Mutations in a minibinder against a bacterial pyrophosphokinase

The target is bacterial 2-amino-4-hydroxy-6-hydroxymethyldihydropteridine pyrophosphokinase.

Target sequence: MKNIAYIGIGSNLGDKIKYCNEAIKEISKYKENVILDQSSFYRTEPWGKEDQDWFINCVIKLQTTLIVLDLFKVLQEIETKFKRVKRDRWGPRTIDIDVLFFNNEVINKPEVHIPHPMIQARKFVLVPLNEICPEFIHPVLNKSVRELLKKTIDDKEVIRIEKEDQ

Starting binder sequence: DEDEKKDIEPDDTPEDLIDKMFDTIEYIENNIIKIQLAIEYPKSKSPLSIEENIKNIEILMKKLIRLYTRLKQ

Folding the sequences together gives this model.
Amino acid sequence: MKNIAYIGIGSNLGDKIKYCNEAIKEISKYKENVILDQSSFYRTEPWGKEDQDWFINCVIKLQTTLIVLDLFKVLQEIETKFKRVKRDRWGPRTIDIDVLFFNNEVINKPEVHIPHPMIQARKFVLVPLNEICPEFIHPVLNKSVRELLKKTIDDKEVIRIEKEDQ
Amino acid sequence: DEDEKKDIEPDDTPEDLIDKMFDTIEYIENNIIKIQLAIEYPKSKSPLSIEENIKNIEILMKKLIRLYTRLKQ
């Protein structure tokens, strides 16, 4: 069975665009996975620590035959791979990979939440999602991605990186 | 619980344990947000369960305690 997932990818350390591209390549190495679409990269203002560097964020549309829990395990393994290869002990995270949507499923387990609980509150998620699936309806909030972006109170900056500048 | 005990590996370094503690805190935050969404959107076609998220938080708090206990060894 072929499933549709939307995956958020971000980096705030090192060669951020390169790390995001490498993470996407690692995801696509699985025979179960096919990248159907990818948003632009965005330079995004960080949440939390005031002296944290800006992120690079994007979203991909993934077709997968993996069930959702196996997809989570695969994505966690890929995140860990980047930490071990590029990790300076206890530094910022090289790569973050989050499952945003998986079909129209709602999953609520201790360490697995789908849809991702912060989608409606984070422009660094909503802006790239809006680029590739503006009409997708959030199964809990019953609003399109476009509507969520319009209603969000997140005032952080999200700046699209043009393809010729990548 | 057997699965809970497997979350901590015999060869986890202090750095590994601290990373797992931060991840566990993030998971707790996600469950808290789900409780907030359940309050904010009570009439969703896919309703959220506050009780499930409270139970999830209890599980995660126990994991956090196990990680801390191991870190202190």
């Amino acid at each position: 069975m072929k499933n549709i997932a939307y995956i958020g990818i971000g980096s705030n350390l090192g060669d951020k665009i390169k790390y995001c591209n490498e993470a996407i390549k690692e995801i696509s190495k699985y025979k179960e996975n096919v990248i159907l679409d990818q948003s632009s990269f965005y330079r995004t203002e960080p949440w939390g620590k005031e002296d944290q560097d800006w992120f690079i964020n994007c979203v991909i549309k993934l077709q997968t035959t993996l069930i959702v829990l196996d997809l989570f395990k695969v994505l966690q393994e890929i995140e860990t791979k980047f930490k071990r290869v590029k990790r300076d002990r206890w530094g910022p995270r090289t790569i973050d990979i989050d499952v945003l949507f998986f079909n129209n499923e709602v999953i609520n387990k201790p360490e697995v939440h789908i849809p991702h609980p912060m989608i409606q509150a984070r422009k660094f998620v909503l802006v790239p999602l809006n680029e590739i699936c503006p009409e997708f309806i959030h199964p809990v909030l019953n609003k399109s991605v476009r509507e969520l972006l319009k209603k969000t109170i997140d005032d952080k900056e999200v700046i699209r990186i043009e393809k010729e500048d990548q | 619980d057997e699965d809970e005990k497997k979350d901590i590996e015999p060869d986890d370094t202090p750095e590994d344990l601290i990373d797992k503690m931060f991840d566990t805190i993030e998971y707790i935050e996600n469950n808290i947000i789900k409780i907030q969404l359940a309050i904010e959107y009570p009439k969703s076609k896919s309703p959220l369960s506050i009780e499930e998220n409270i139970k999830n938080i209890e599980i995660l708090m126990k994991k956090l305690i196990r990680l801390y206990t191991r870190l202190k060894q």

All structures and effects described here come from computational predictions of the binding interface, not from measurements.

1. With asparagine in place of Leu48, the binder's predicted hold on the target loosens. This loop residue trades packing against target Val140 for contact with Asn108, and binder Ser44 and Ser46 lose their hydrogen bonds to the backbone of target Val140 and Pro139. The leucine probably anchors the loop.

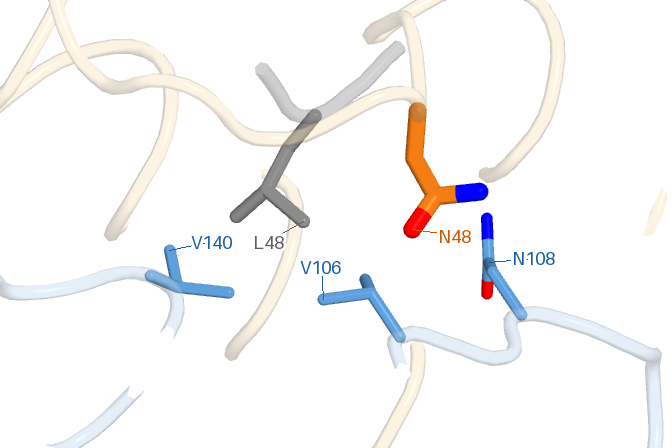
Asparagine (orange) in place of Leu48 (gray), with target Val106, Asn108 and Val140 (blue). Throughout, dashed lines are the polar contacts of just the one model drawn; the text goes by what most predictions agree on, which may be fewer bonds.

2. As a variant of the parent sequence, the candidate with asparagine in place of Ser49 is a weaker predicted binder. Both loop residues only graze target Asn108, so the contacts leave the decline unexplained.

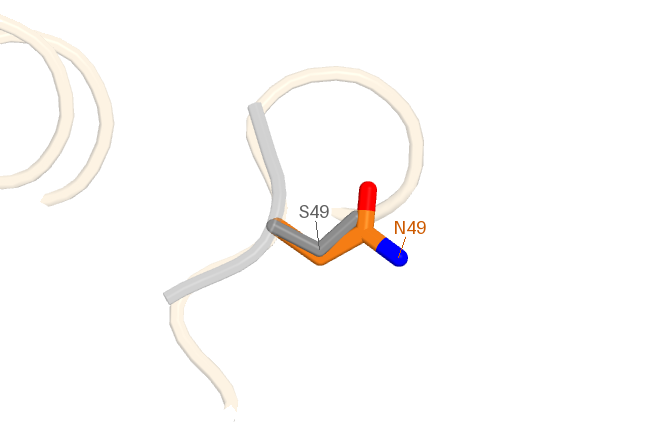
Asparagine in place of Ser49, with no target residue close enough to show.

3. Carrying serine in place of Asp16, the binder is expected to attach about as firmly. Neither residue at this helix 2 position makes lasting contact with the target. The parent sequence is kept.

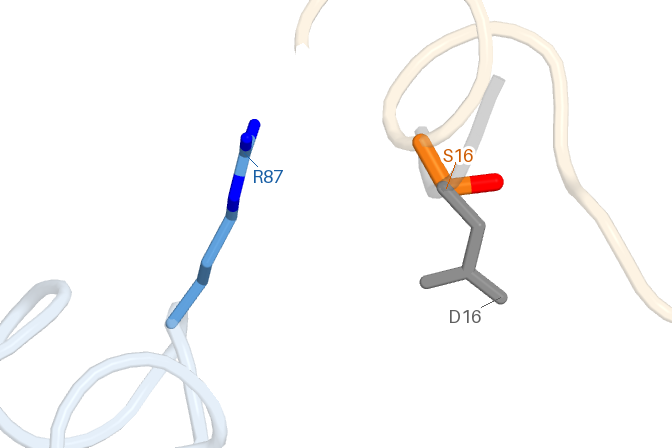
Serine in place of Asp16, with target Arg87.

4. With serine in place of Glu52, the modelled hold loosens. Either side chain hydrogen-bonds from helix 3 to target Asn108. Elsewhere, binder Glu15 gains contact with target Arg89 and binder Asp23 forms a salt bridge with target Arg93, so the contacts do not account for the loss.

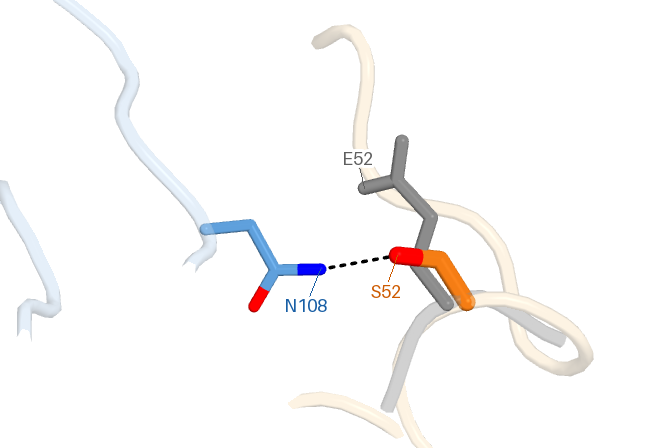
Serine in place of Glu52, with target Asn108.

5. The candidate with lysine in place of Ile33 is a weaker predicted binder than the parent sequence. Both residues pack from helix 2 against target Pro117 and Met118. This nonpolar patch probably suits a branched hydrocarbon better than a flexible, charged side chain.

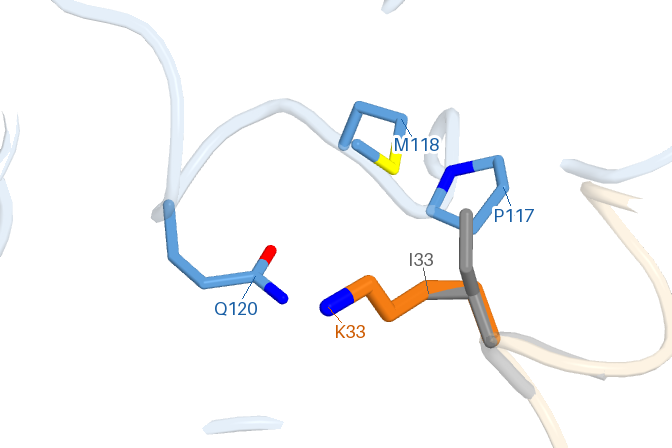
Lysine in place of Ile33, with target Pro117, Met118 and Gln120.

6. Carrying phenylalanine in place of Leu37, the binder is expected to attach less firmly. The leucine, in helix 2, lightly touches target Pro117, Gln120 and Leu141. The ring may be too bulky there, but this candidate's modelled placement is too uncertain to tell.

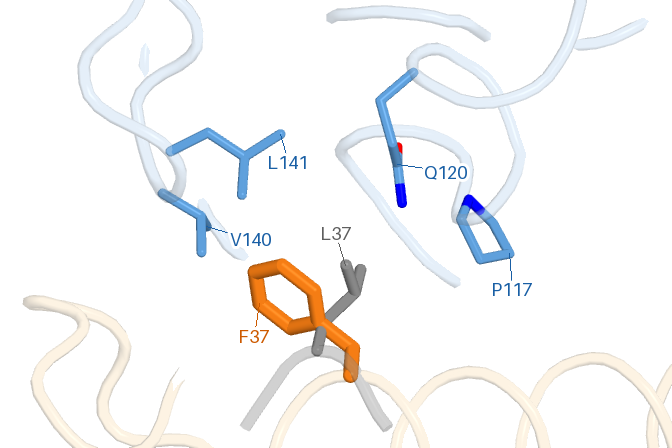
Phenylalanine in place of Leu37, with target Pro117, Gln120, Val140 and Leu141.

7. With serine in place of Glu15, the predicted hold is essentially unchanged. The glutamate in helix 2 rests against target Trp90, whereas serine only brushes Arg89. The tryptophan contact appears dispensable, and the parent sequence stays.

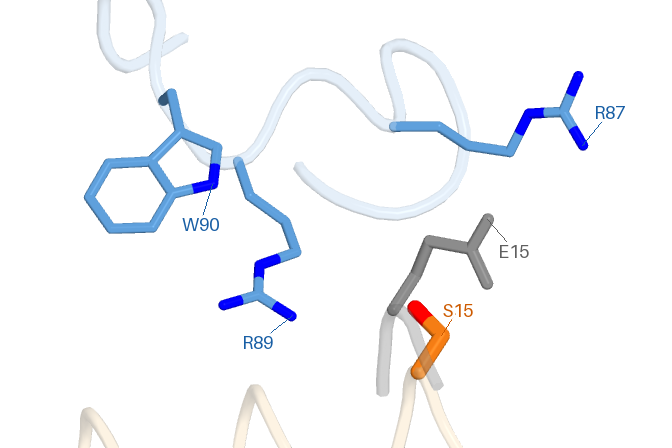
Serine in place of Glu15, with target Arg87, Arg89 and Trp90.

8. Relative to the parent sequence, tyrosine in place of Asn56 gives a weaker predicted binder. The asparagine in helix 3 lies against target Pro110. Tyrosine keeps that contact, extends over Asn108 and Lys109, and hydrogen-bonds to the Asn108 backbone. However, binder Ile59 loses contact with target Pro110, suggesting that the ring disturbs the seating of the helix.

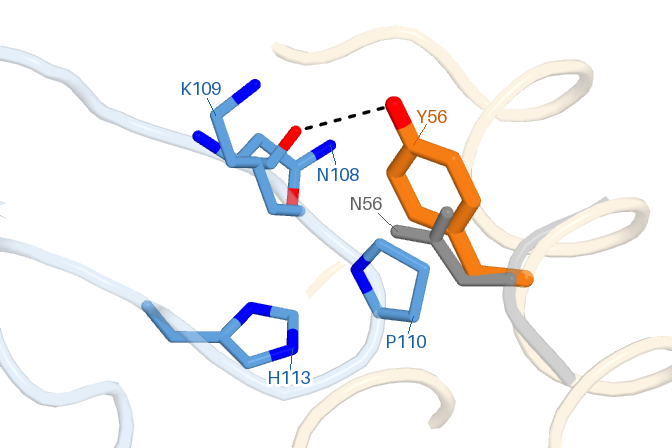
Tyrosine in place of Asn56, with target Asn108, Lys109, Pro110 and His113.

9. Carrying serine in place of Asn53, the binder is expected to attach more firmly. The shorter side chain in helix 3 keeps the hydrogen bond to target Asn108 and perhaps makes room for binder Lys34 and Asn56, which now bond to it too. Binder Asn31 loses its bond to target His113, Lys34 its packing against target Pro117, and Ser46 its bond to the target backbone. This candidate becomes the parent sequence.

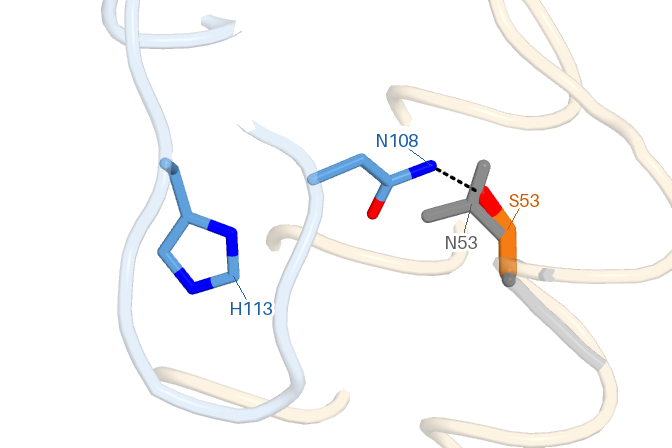
Serine in place of Asn53, with target Asn108 and His113.

10. With proline in place of Leu48, the computed hold loosens. Proline still meets target Val140, but binder Lys34 leaves target Asn108, while binder Asn31 and Asn56 gain hydrogen bonds to target His113 and the Asn108 backbone, respectively. Like asparagine, proline may lack the nonpolar reach of leucine, and it also constrains the loop.

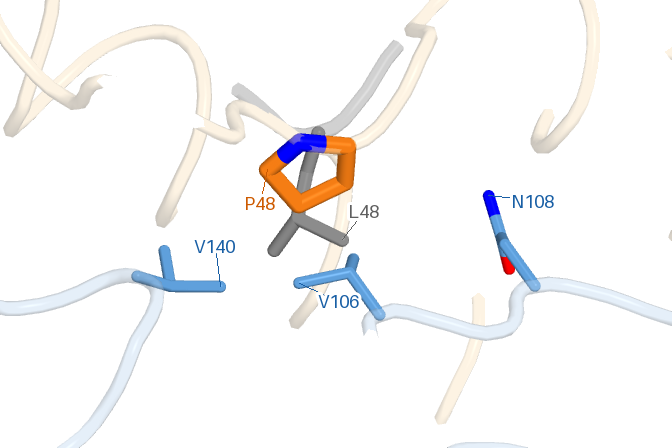
Proline in place of Leu48, with target Val106, Asn108 and Val140.

11. As a variant of the parent sequence, the candidate with aspartate in place of Glu9 is predicted to bind about equally well. This loop position keeps its charge and has no persistent target contact in either form. The mutation is not retained.

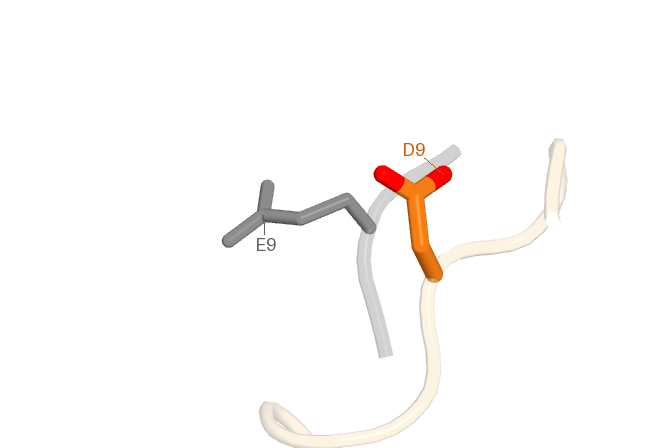
Aspartate in place of Glu9, with no target residue near enough to show.

12. Carrying phenylalanine in place of Tyr27, the binder is expected to attach with similar firmness. Both rings pack from helix 2 against target Glu111. The tyrosine's initial hydrogen bond to target Gln76 is already absent in the parent sequence, so the hydroxyl seems to add little. Tyr27 stays.

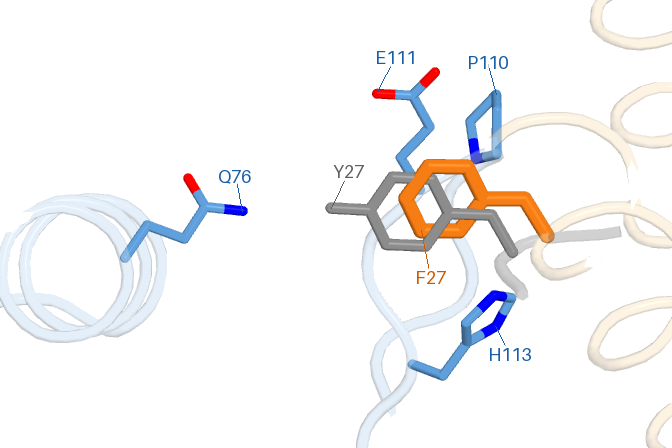
Phenylalanine in place of Tyr27, with target Gln76, Pro110, Glu111 and His113.

13. With glutamate in place of Gln36, the predicted hold is much the same. This helix 2 position does not consistently reach the target, which probably makes the added charge harmless. The parent sequence is unchanged.

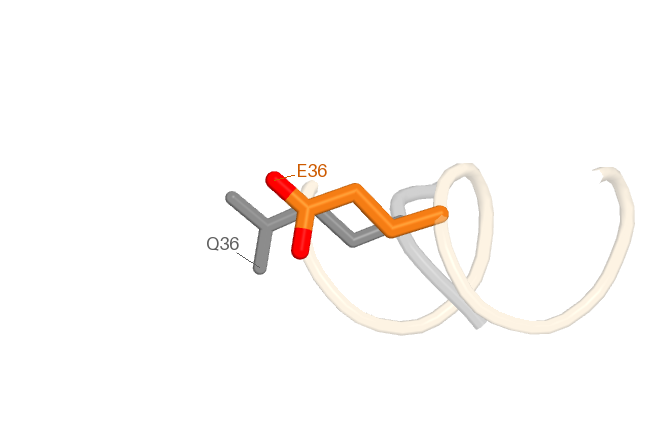
Glutamate in place of Gln36, with no target residue close enough to show.

14. The candidate with glutamine in place of Glu52 is a stronger predicted binder and becomes the parent sequence. Both residues now only skim target Asn108, but binder Lys34 gains a hydrogen bond to the backbone of target Lys109. Removing the charge while keeping the length, which serine did not, may free the lysine to engage the target.

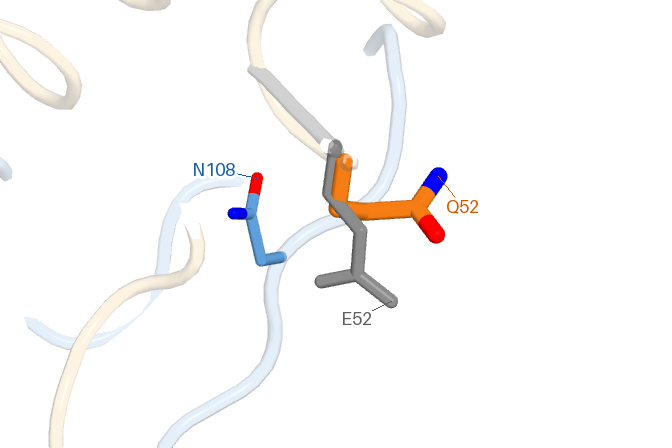
Glutamine in place of Glu52, with target Asn108.

15. Carrying lysine in place of Asn31, the binder is expected to attach far less firmly. The asparagine in helix 2 hydrogen-bonds to the backbone of target Pro110. Lysine instead packs against Pro110 and bonds to Asn108 and the backbone of Lys109 and Val112. Binder Lys34 loses its contacts with target Asn108 and Lys109, so the lysines probably compete for the same site. Binder Glu26 also sits near the like-charged target Asp98.

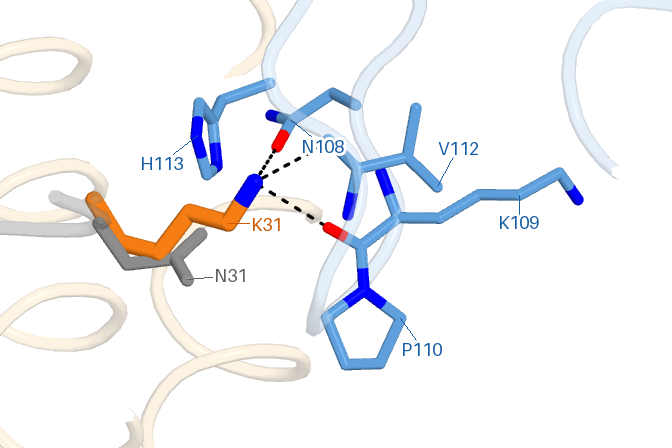
Lysine in place of Asn31, with target Asn108, Lys109, Pro110, Val112 and His113.

16. With asparagine in place of Leu37, the modelled hold loosens sharply. Packing against target Pro117 gives way to hydrogen bonds with its backbone and with Gln120. Binder Asn31 regains target His113, but binder Lys34 loses its bonds to target Asn108, Lys109 and His113, and binder Glu26 again approaches target Asp98. Together with the phenylalanine result, this suggests a site suited to a medium-sized aliphatic residue.

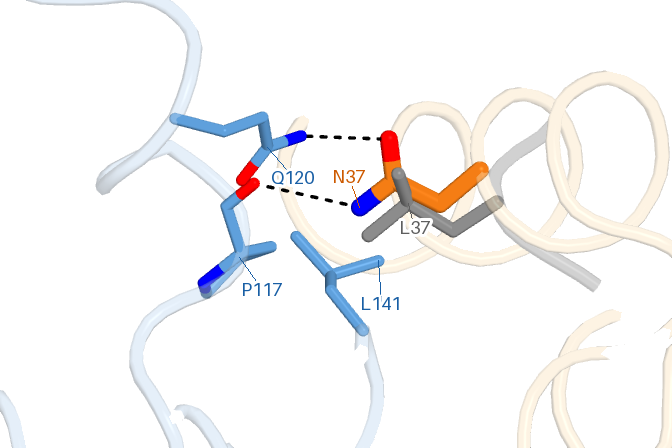
Asparagine in place of Leu37, with target Pro117, Gln120 and Leu141.

17. Relative to the parent sequence, valine in place of Tyr41 gives a weaker predicted binder. The tyrosine in the loop lies against target Leu141, whereas valine scarcely reaches Val140 or Leu141 and is probably too short. Binder Lys34 also shifts from target Asn108 and Lys109 to the Pro115 backbone, and binder Asn31 regains target His113.

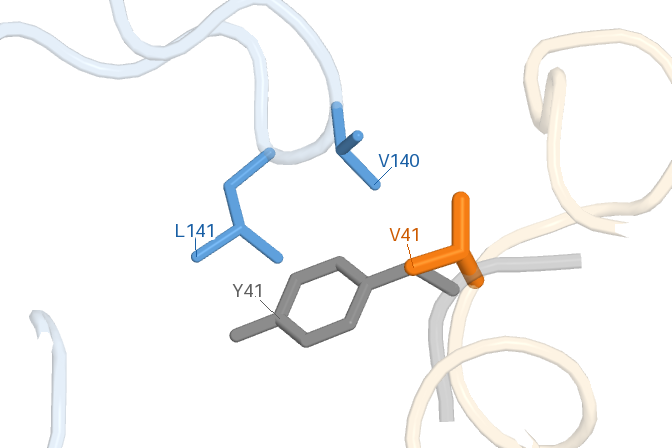
Valine in place of Tyr41, with target Val140 and Leu141.

18. Carrying tyrosine in place of Lys34, the binder is expected to attach far more firmly. The lysine in helix 2 packs against and hydrogen-bonds to target Asn108 and His113, and also bonds to the backbone of Lys109 and Val112. Tyrosine gives up those bonds but packs across Asn108, His113 and Pro117 and bonds to the backbone of Ile114 and Pro115. Binder Asn31 recovers its bond and packing with target His113. A rigid ring with a polar tip probably fills this site better than a mobile lysine. This candidate becomes the parent sequence.

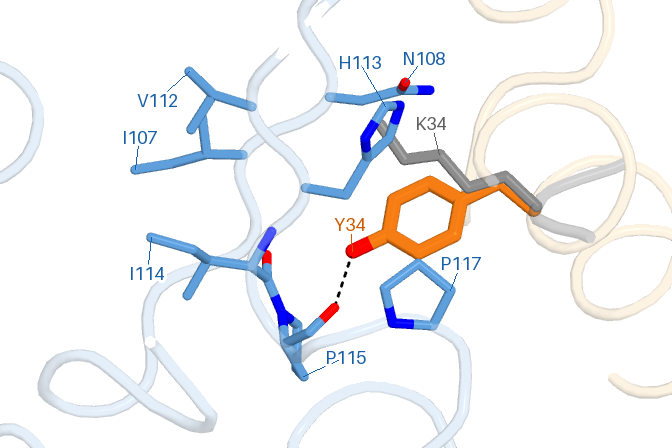
Tyrosine in place of Lys34, with target Asn108, His113, Ile114, Pro115 and Pro117.

19. With glutamine in place of Phe22, the predicted hold is about the same. The ring in helix 2 rests against target Arg89, while glutamine makes no lasting contact, so this packing apparently contributes little. Phe22 is kept.

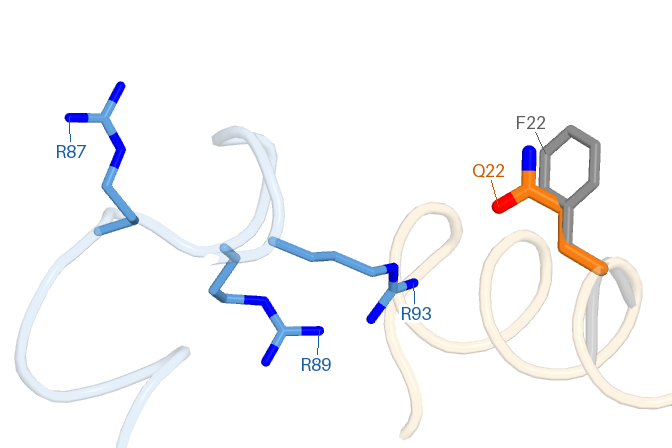
Glutamine in place of Phe22, with target Arg87, Arg89 and Arg93.

The best design is candidate 18, which combines serine in place of Asn53, glutamine in place of Glu52 and tyrosine in place of Lys34. Its interface is confidently modelled, and its predicted binding is far stronger than that of the starting design.

Final binder sequence: DEDEKKDIEPDDTPEDLIDKMFDTIEYIENNIIYIQLAIEYPKSKSPLSIEQSIKNIEILMKKLIRLYTRLKQ

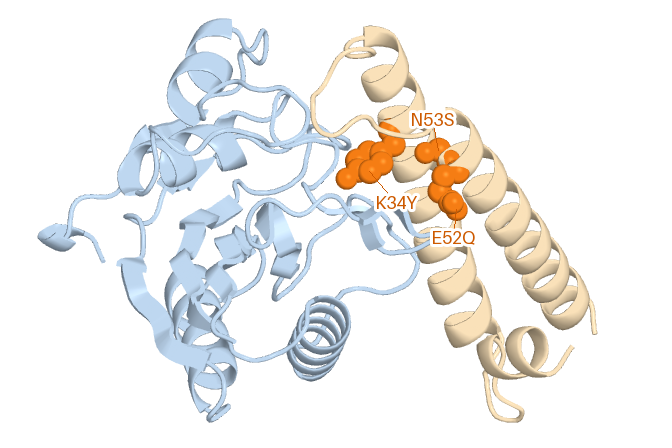
The final complex, with the target in pale blue, the binder in pale orange and the mutated side chains as orange spheres.

The predictions favor a binder that covers the target from Asn108 to Met118 and extends to Val140 and Leu141. On helix 2, they favor tyrosine at position 34 to combine packing with backbone hydrogen bonds, asparagine at 31 beside target Pro110 and His113, and aliphatic Ile33 and Leu37 around target Pro117. In the binder's loop, they favor the large Tyr41 against target Leu141 and the nonpolar Leu48 against target Val140. Near target Asn108, helix 3 does best with small, polar Ser53, neutral Gln52 and compact Asn56. Binder Ile59, Leu60 and Lys63 complete the interface at target Pro110 and Glu111, although their importance is untested.

The predictions disfavor lysine at binder positions 31 and 33, asparagine at 37, 48 and 49, proline at 48, shortened side chains at 41 and 52, and rings at 56 and, less certainly, 37. Contacts with target Arg89 and Trp90 appear to matter little, and new hydrogen bonds tend not to help when they displace existing packing or a neighbor's contacts.